# Designing a minibinder against cytidine deaminase

Our target was cytidine deaminase from Spirochaetaceae.

Target sequence: MNNEEMIRRELLQSARKARENAYAPYSGFRVGAAIRLAGSGEIIAGCNVENVSYGATICAERTAILRAIARAGPDRVRGSVEDLVVVTDADPPAVPCALCLQVLQEFCTPHLRIHLADLERIHRTLTLGELLPYPFSSFKG

Starting binder: GGYSEEDFEELLEIAEDEFEEFLEESEDIDDEEDFHKNAHKHLYKSQSKENEAYLEAKNKNLSFFIFLAIEQIFTAKFDLVPYEKFIKQ

This is the structural model for those sequences.
Amino acid sequence: MNNEEMIRRELLQSARKARENAYAPYSGFRVGAAIRLAGSGEIIAGCNVENVSYGATICAERTAILRAIARAGPDRVRGSVEDLVVVTDADPPAVPCALCLQVLQEFCTPHLRIHLADLERIHRTLTLGELLPYPFSSFKG
Amino acid sequence: GGYSEEDFEELLEIAEDEFEEFLEESEDIDDEEDFHKNAHKHLYKSQSKENEAYLEAKNKNLSFFIFLAIEQIFTAKFDLVPYEKFIKQ
Repeated sequence: MNNEEMIRRELLQSARKARENAYAPYSGFRVGAAIRLAGSGEIIAGCNVENVSYGATICAERTAILRAIARAGPDRVRGSVEDLVVVTDADPPAVPCALCLQVLQEFCTPHLRIHLADLERIHRTLTLGELLPYPFSSFKG
Repeated sequence: GGYSEEDFEELLEIAEDEFEEFLEESEDIDDEEDFHKNAHKHLYKSQSKENEAYLEAKNKNLSFFIFLAIEQIFTAKFDLVPYEKFIKQ
């Protein structure tokens, strides 16, 4: 097993584990996510946390990023997330929503690899640049 | 990167159509738990369709800003429906 395969396996396992703690009483749709920080190799996971006010729901991708910021600080996280795994039981696998893409854009580079997985395996890998080719970063262009 | 009125209208139409379907289906749902499940189903469907339309858009740089704005606006519109049904008498 090469280093890349081991990293993807660890991310998938972490995201699956975090998904078990999802709070999704309204949709029943449980999502886990995990990111890996460059340098340290640290893996930070999150799950979706729904709210009865739909706009207050926080997706799994955002919980993982926000947790990383709270734990390690913004300077350590900005530009250092190389891989994100998102685990759902959706078929086809779910892509991040607009809010999650905007949050990922704030802290990540276009080279971020986003791995869309079910509970068993990664089905598709895209980059943030592919999902968000023209990101919103400034009103002045 | 400029604005396309056609891209805006397409994204808005997708969101409006899905919201209308949500209103129609929700009219017959009296259980609050079932209501919220239906709302989340339609929100997810709307977001997925809007994402697909965004990726097909001619002027993608402004279309994502529009996609992000429409998603937030309609999430708020979805929130108002249970207020009308279960809280406001």

Every structure and every change in binding described here was predicted by computation, and none was measured.

## 1. L68S and D79L

The first mutant, L68S with D79L, came out behind in the prediction, so the starting design remained the parent. Binder L68 had rested against target A98, L99 and Q102, while D79 had hydrogen-bonded to target S53 and the Y54 backbone. The mutant could not be placed reliably, so we can only infer that losing nonpolar bulk, hydrogen bonds or both was costly.

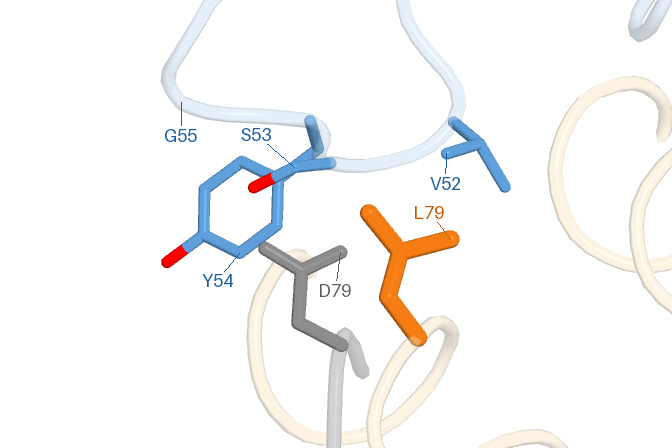
D79L beside target S53 and Y54, with the old side chain gray, the new one orange and target residues blue. Only one of the repeated predictions is pictured each time, with dashes for its possible hydrogen bonds; only those that persist from model to model count as bonds in the text.

## 2. Y44R and S48H

Y44R and S48H together gave a predicted gain and were carried forward. On the binder's second helix, position 44 traded target A94 for F29, an aromatic partner that can suit arginine. Position 48 made no consistent contact with either side chain, though neither substitution was tested alone.

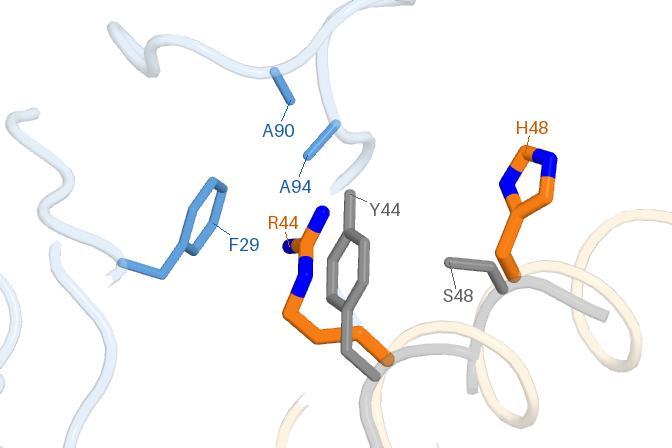
Y44R and S48H with target F29, A90 and A94.

## 3. Y54Q and F65T

With Y54Q and F65T, predicted affinity fell, and the parent stayed. Binder Y54 had lain against target L132 and P133; glutamine instead hydrogen-bonded to the target's L131 backbone. Threonine lost the contacts of binder F65 with target F136 and F139. Polar bonding probably could not repay the missing aromatic surface.

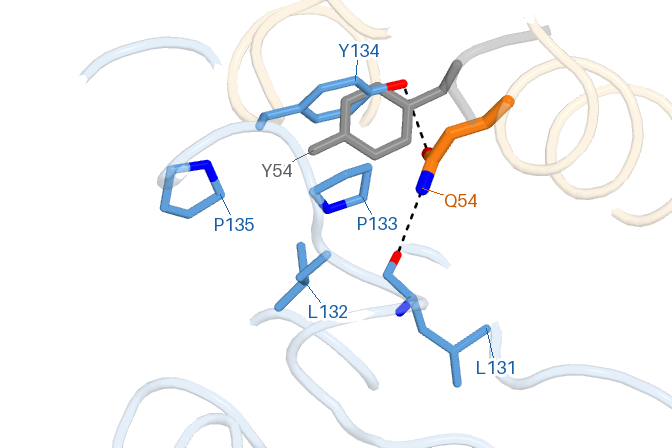
Y54Q beside target L131, L132 and P133.

## 4. N51S and P82K

N51S with P82K was predicted to improve binding and became the parent. Binder P82 had only grazed target Y54, whereas lysine, long and able to donate hydrogen bonds, bonded to the target's V52 backbone. Binder position 51 merely brushed target V95 before and after, making lysine the likelier, though unproven, contributor.

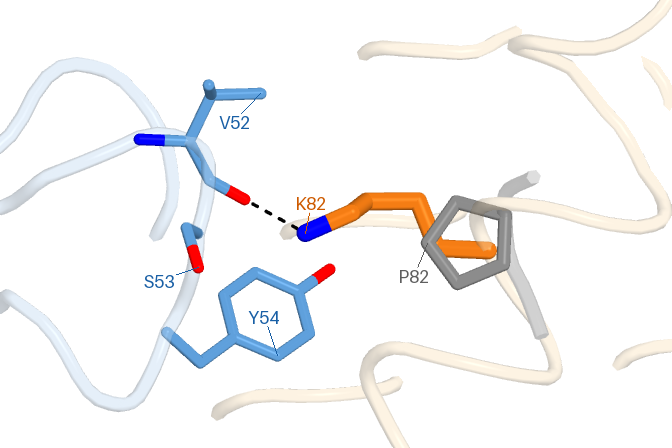
P82K with target V52, S53 and Y54.

## 5. E71K and F78V

E71K and F78V brought a large predicted loss and were dropped. Binder E71, on the third helix, had hydrogen-bonded to the backbone of target A98 and L99, while lysine found no lasting partner. Binder V78 still touched target Y54. Backbone NH groups at the start of a helix welcome a carboxylate, so the charge reversal was a plausible cause.

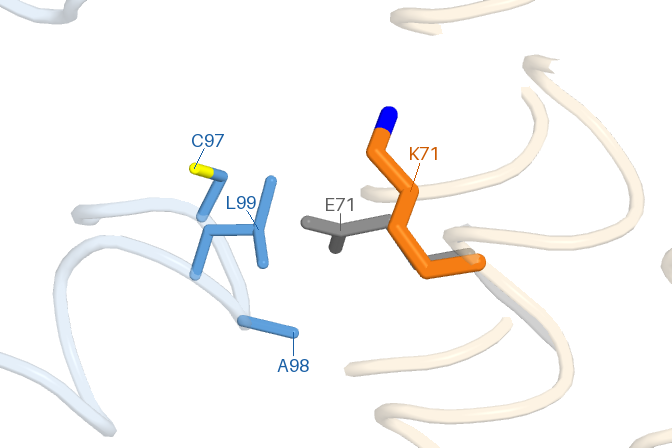
E71K with target C97, A98 and L99.

## 6. F64Q and E71L

The mutant carrying F64Q and E71L finished far behind the parent in the prediction. Binder Q64 hydrogen-bonded to target Q102 but gave up phenylalanine's contacts with target A98 and L101. Leucine, lacking a polar tip, could not replace the hydrogen bonds of binder E71. Either loss could have mattered.

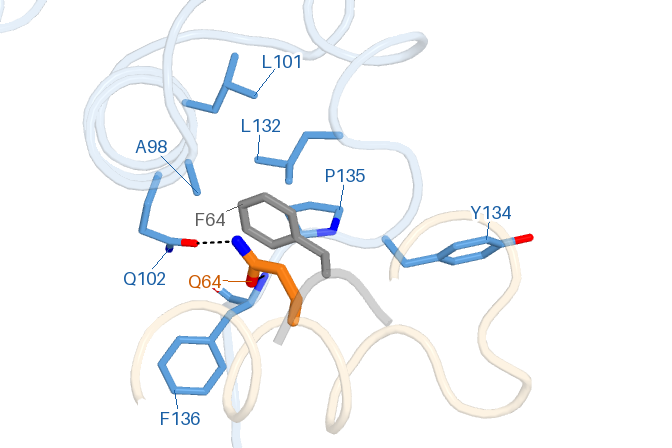
F64Q among target A98, L101, Q102 and L132.

## 7. H36Y and H40V

Predicted affinity fell sharply with H36Y and H40V, and neither was kept. Binder Y36 bonded to the backbone of target N51 and V52, replacing histidine's bond to target Y54. The smaller binder V40 no longer reached target Y26 or E50, and binder E71 lost its bond to target A98. The new interactions apparently did not cover these losses.

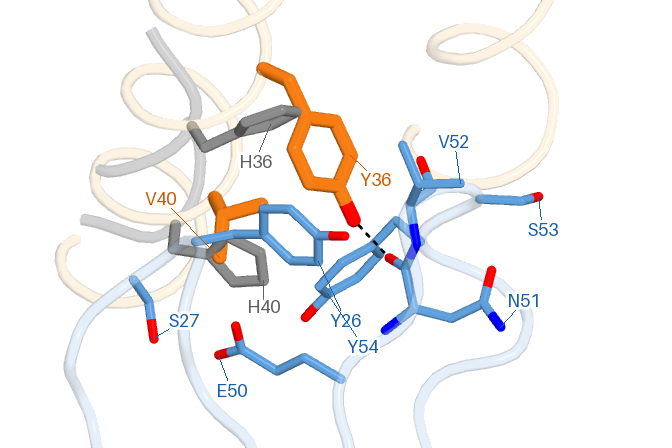
H36Y and H40V with target Y26, S27 and E50 through Y54.

## 8. E52Y

The single substitution E52Y came out ahead in the prediction and joined the parent. Glutamate had made no stable contact. Tyrosine settled against target P92, P93 and V95 and hydrogen-bonded to the P93 backbone, while binder H48 and S51 gained contact with the same loop. An aromatic ring suits proline's nonpolar face, which probably explains the gain.

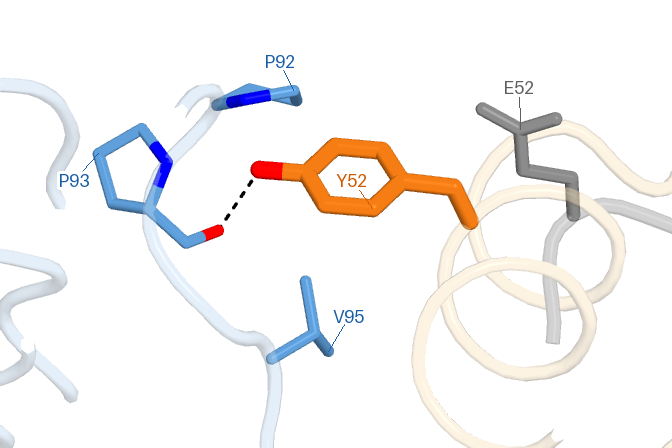
E52Y with target P92, P93 and V95.

## 9. H36N and Y52E

H36N with Y52E was predicted to impair binding and was set aside. Binder N36 preserved histidine's contacts with target Y26, V52 and Y54. Glutamate, however, surrendered tyrosine's hold on the target's proline loop. Since that undid the previous gain, it was the likelier cause.

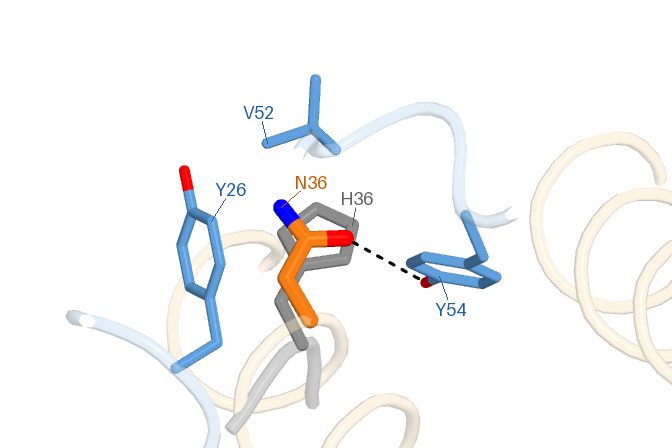
H36N with target Y26, V52 and Y54.

## 10. H36N and D79E

When H36N was paired with D79E, predicted affinity rose, giving a new parent. Binder E79 kept the hydrogen bond to target S53 and added one to the target's Y54 backbone, perhaps through its longer reach. Binder N36 exchanged contact with target V52 for packing against target Y54, which binder K82 also now touched. The credit could belong to either substitution.

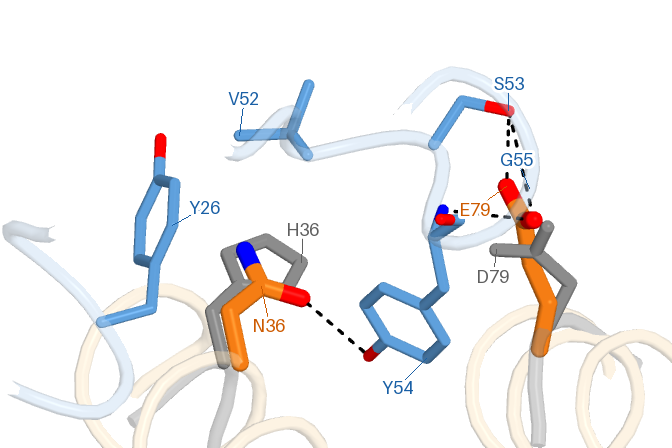
D79E and H36N with target Y26, V52, S53 and Y54.

## 11. E13K and E50A

E13K and E50A left predicted binding about level, so the parent stood. Neither binder position engaged the target consistently before or after, which presumably made their charges unimportant.

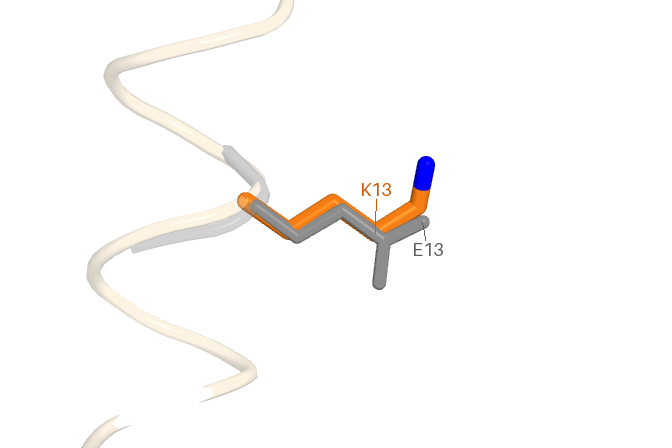
E13K, with no target residue near enough to draw.

## 12. Y54G

Y54G alone caused a large predicted loss and was discarded. The binder's tyrosine had leaned on target L131 and hydrogen-bonded to its backbone; glycine did neither. The binder also shifted, and its N36, K37 and H40 lost interactions. The ring may have anchored the pose, although glycine could also have loosened the helix.

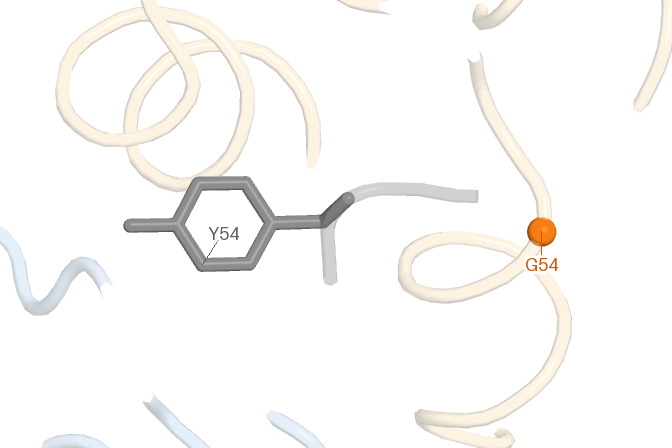
Y54G, with the old binder overlaid on the new pose and no target residue near enough to draw.

## 13. H48Y and E79D

H48Y with E79D landed far behind the parent in the prediction. Binder position 48 lost target P92, and the shorter D79 kept its hydrogen bonds but stopped packing against target Y54. Again the binder moved. Aspartate had served in earlier parents, so the bulky tyrosine may have contributed, but the effects were not separated.

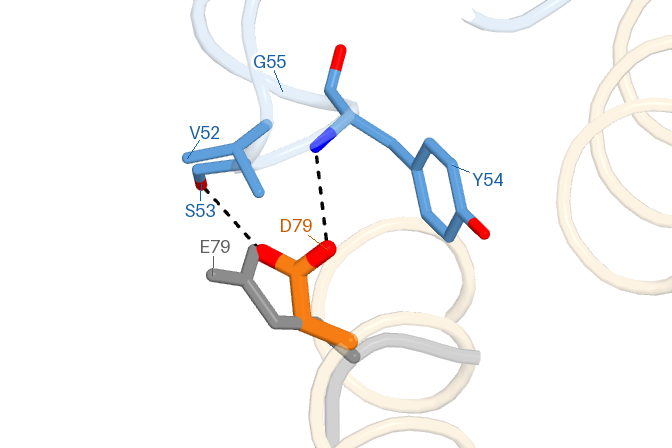
E79D with target V52 through G55.

## 14. K37M and R44N

K37M and R44N made no clear difference to predicted affinity and were not adopted. Methionine lay against target Y26 as lysine had, suggesting that this contact needed no charge. Binder position 44 swapped contact with target F29 for a hydrogen bond to target S27, possibly an even trade.

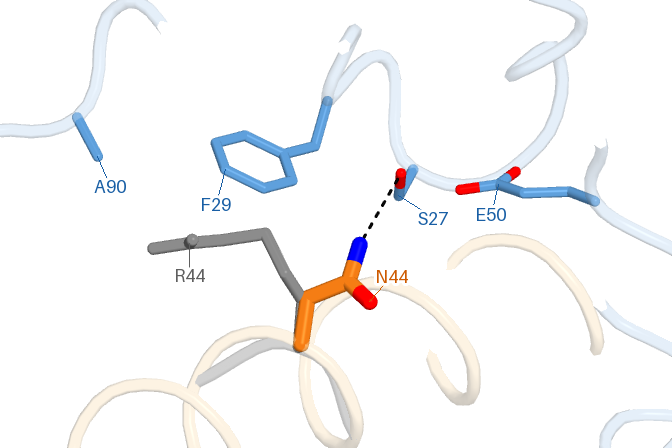
R44N with target S27 and F29.

## 15. K60W and F78L

A predicted loss followed K60W and F78L, leaving the parent in place. Tryptophan retained target P133 but not L131, and binder Y54 also stopped packing against that leucine. Binder L78 still met target Y54, but binder L43 and K82 no longer did. Packing seemed to thin at both sites.

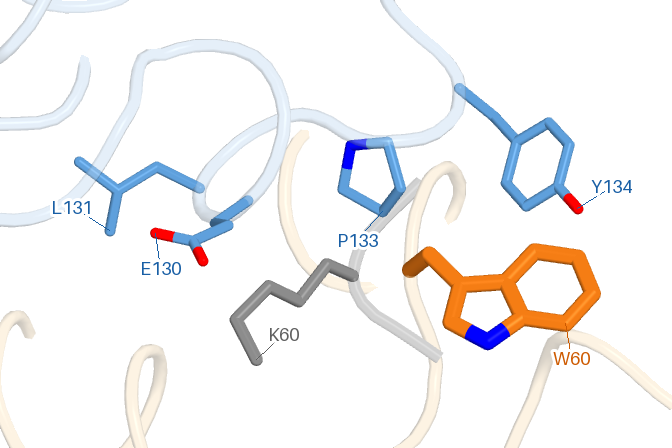
K60W with target L131, P133 and Y134.

## 16. A39Y and F64M

A39Y and F64M were predicted to impair binding severely and were rejected. Binder Y39 added a hydrogen bond to the target's Y54 backbone, and M64 kept phenylalanine's partners while reaching target P135 and F136. Those gains do not explain the result. Binder N36, though, lost its hold on target Y26 and Y54, perhaps crowded out by the new tyrosine.

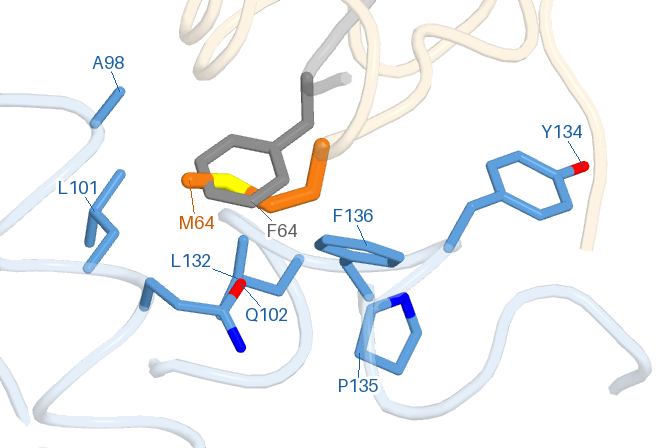
F64M among target A98, L101, Q102, L132, P135 and F136.

## The final design and what this target wants

The best design was mutant 10, far ahead of the start in the prediction. It carried H36N, Y44R, S48H, N51S, E52Y, D79E and P82K.

Final binder: GGYSEEDFEELLEIAEDEFEEFLEESEDIDDEEDFNKNAHKHLRKSQHKESYAYLEAKNKNLSFFIFLAIEQIFTAKFELVKYEKFIKQ

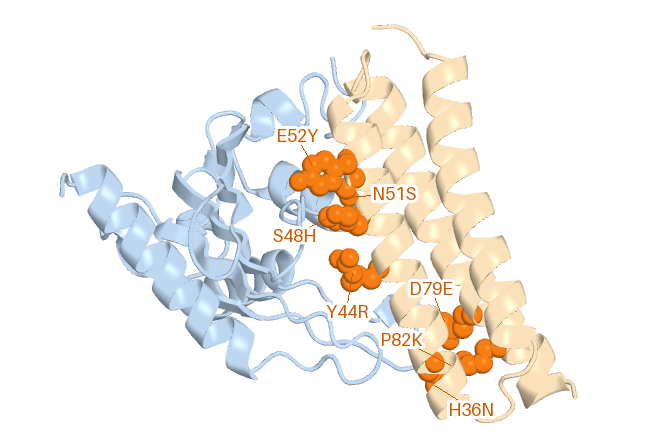
The final complex, with the target pale blue, the binder pale orange and side chains that differ from the start as orange spheres.

So what did the predictions favor? First, they favored surrounding target Y54 and its neighbors with the binder's compact polar N36, small A39, H40 and hydrophobic L43 and F78, while the long E79 and K82 supplied backbone hydrogen bonds. Second, at the target helix bearing A98 and L99, they favored a carboxylate at binder position 71 beside nonpolar F64 and L68. Third, they favored the binder's tyrosines, Y52 against target P92 and P93, and Y54 against target L131. Only these two positions were tested singly.

The predictions argued against removing those tyrosines and, on the evidence of paired substitutions, against replacing binder E71, shrinking H40, or putting tyrosine at 36, 39 or 48. Changing charges away from the interface offered no predicted benefit, and new contacts were no guarantee of a gain when established ones were lost.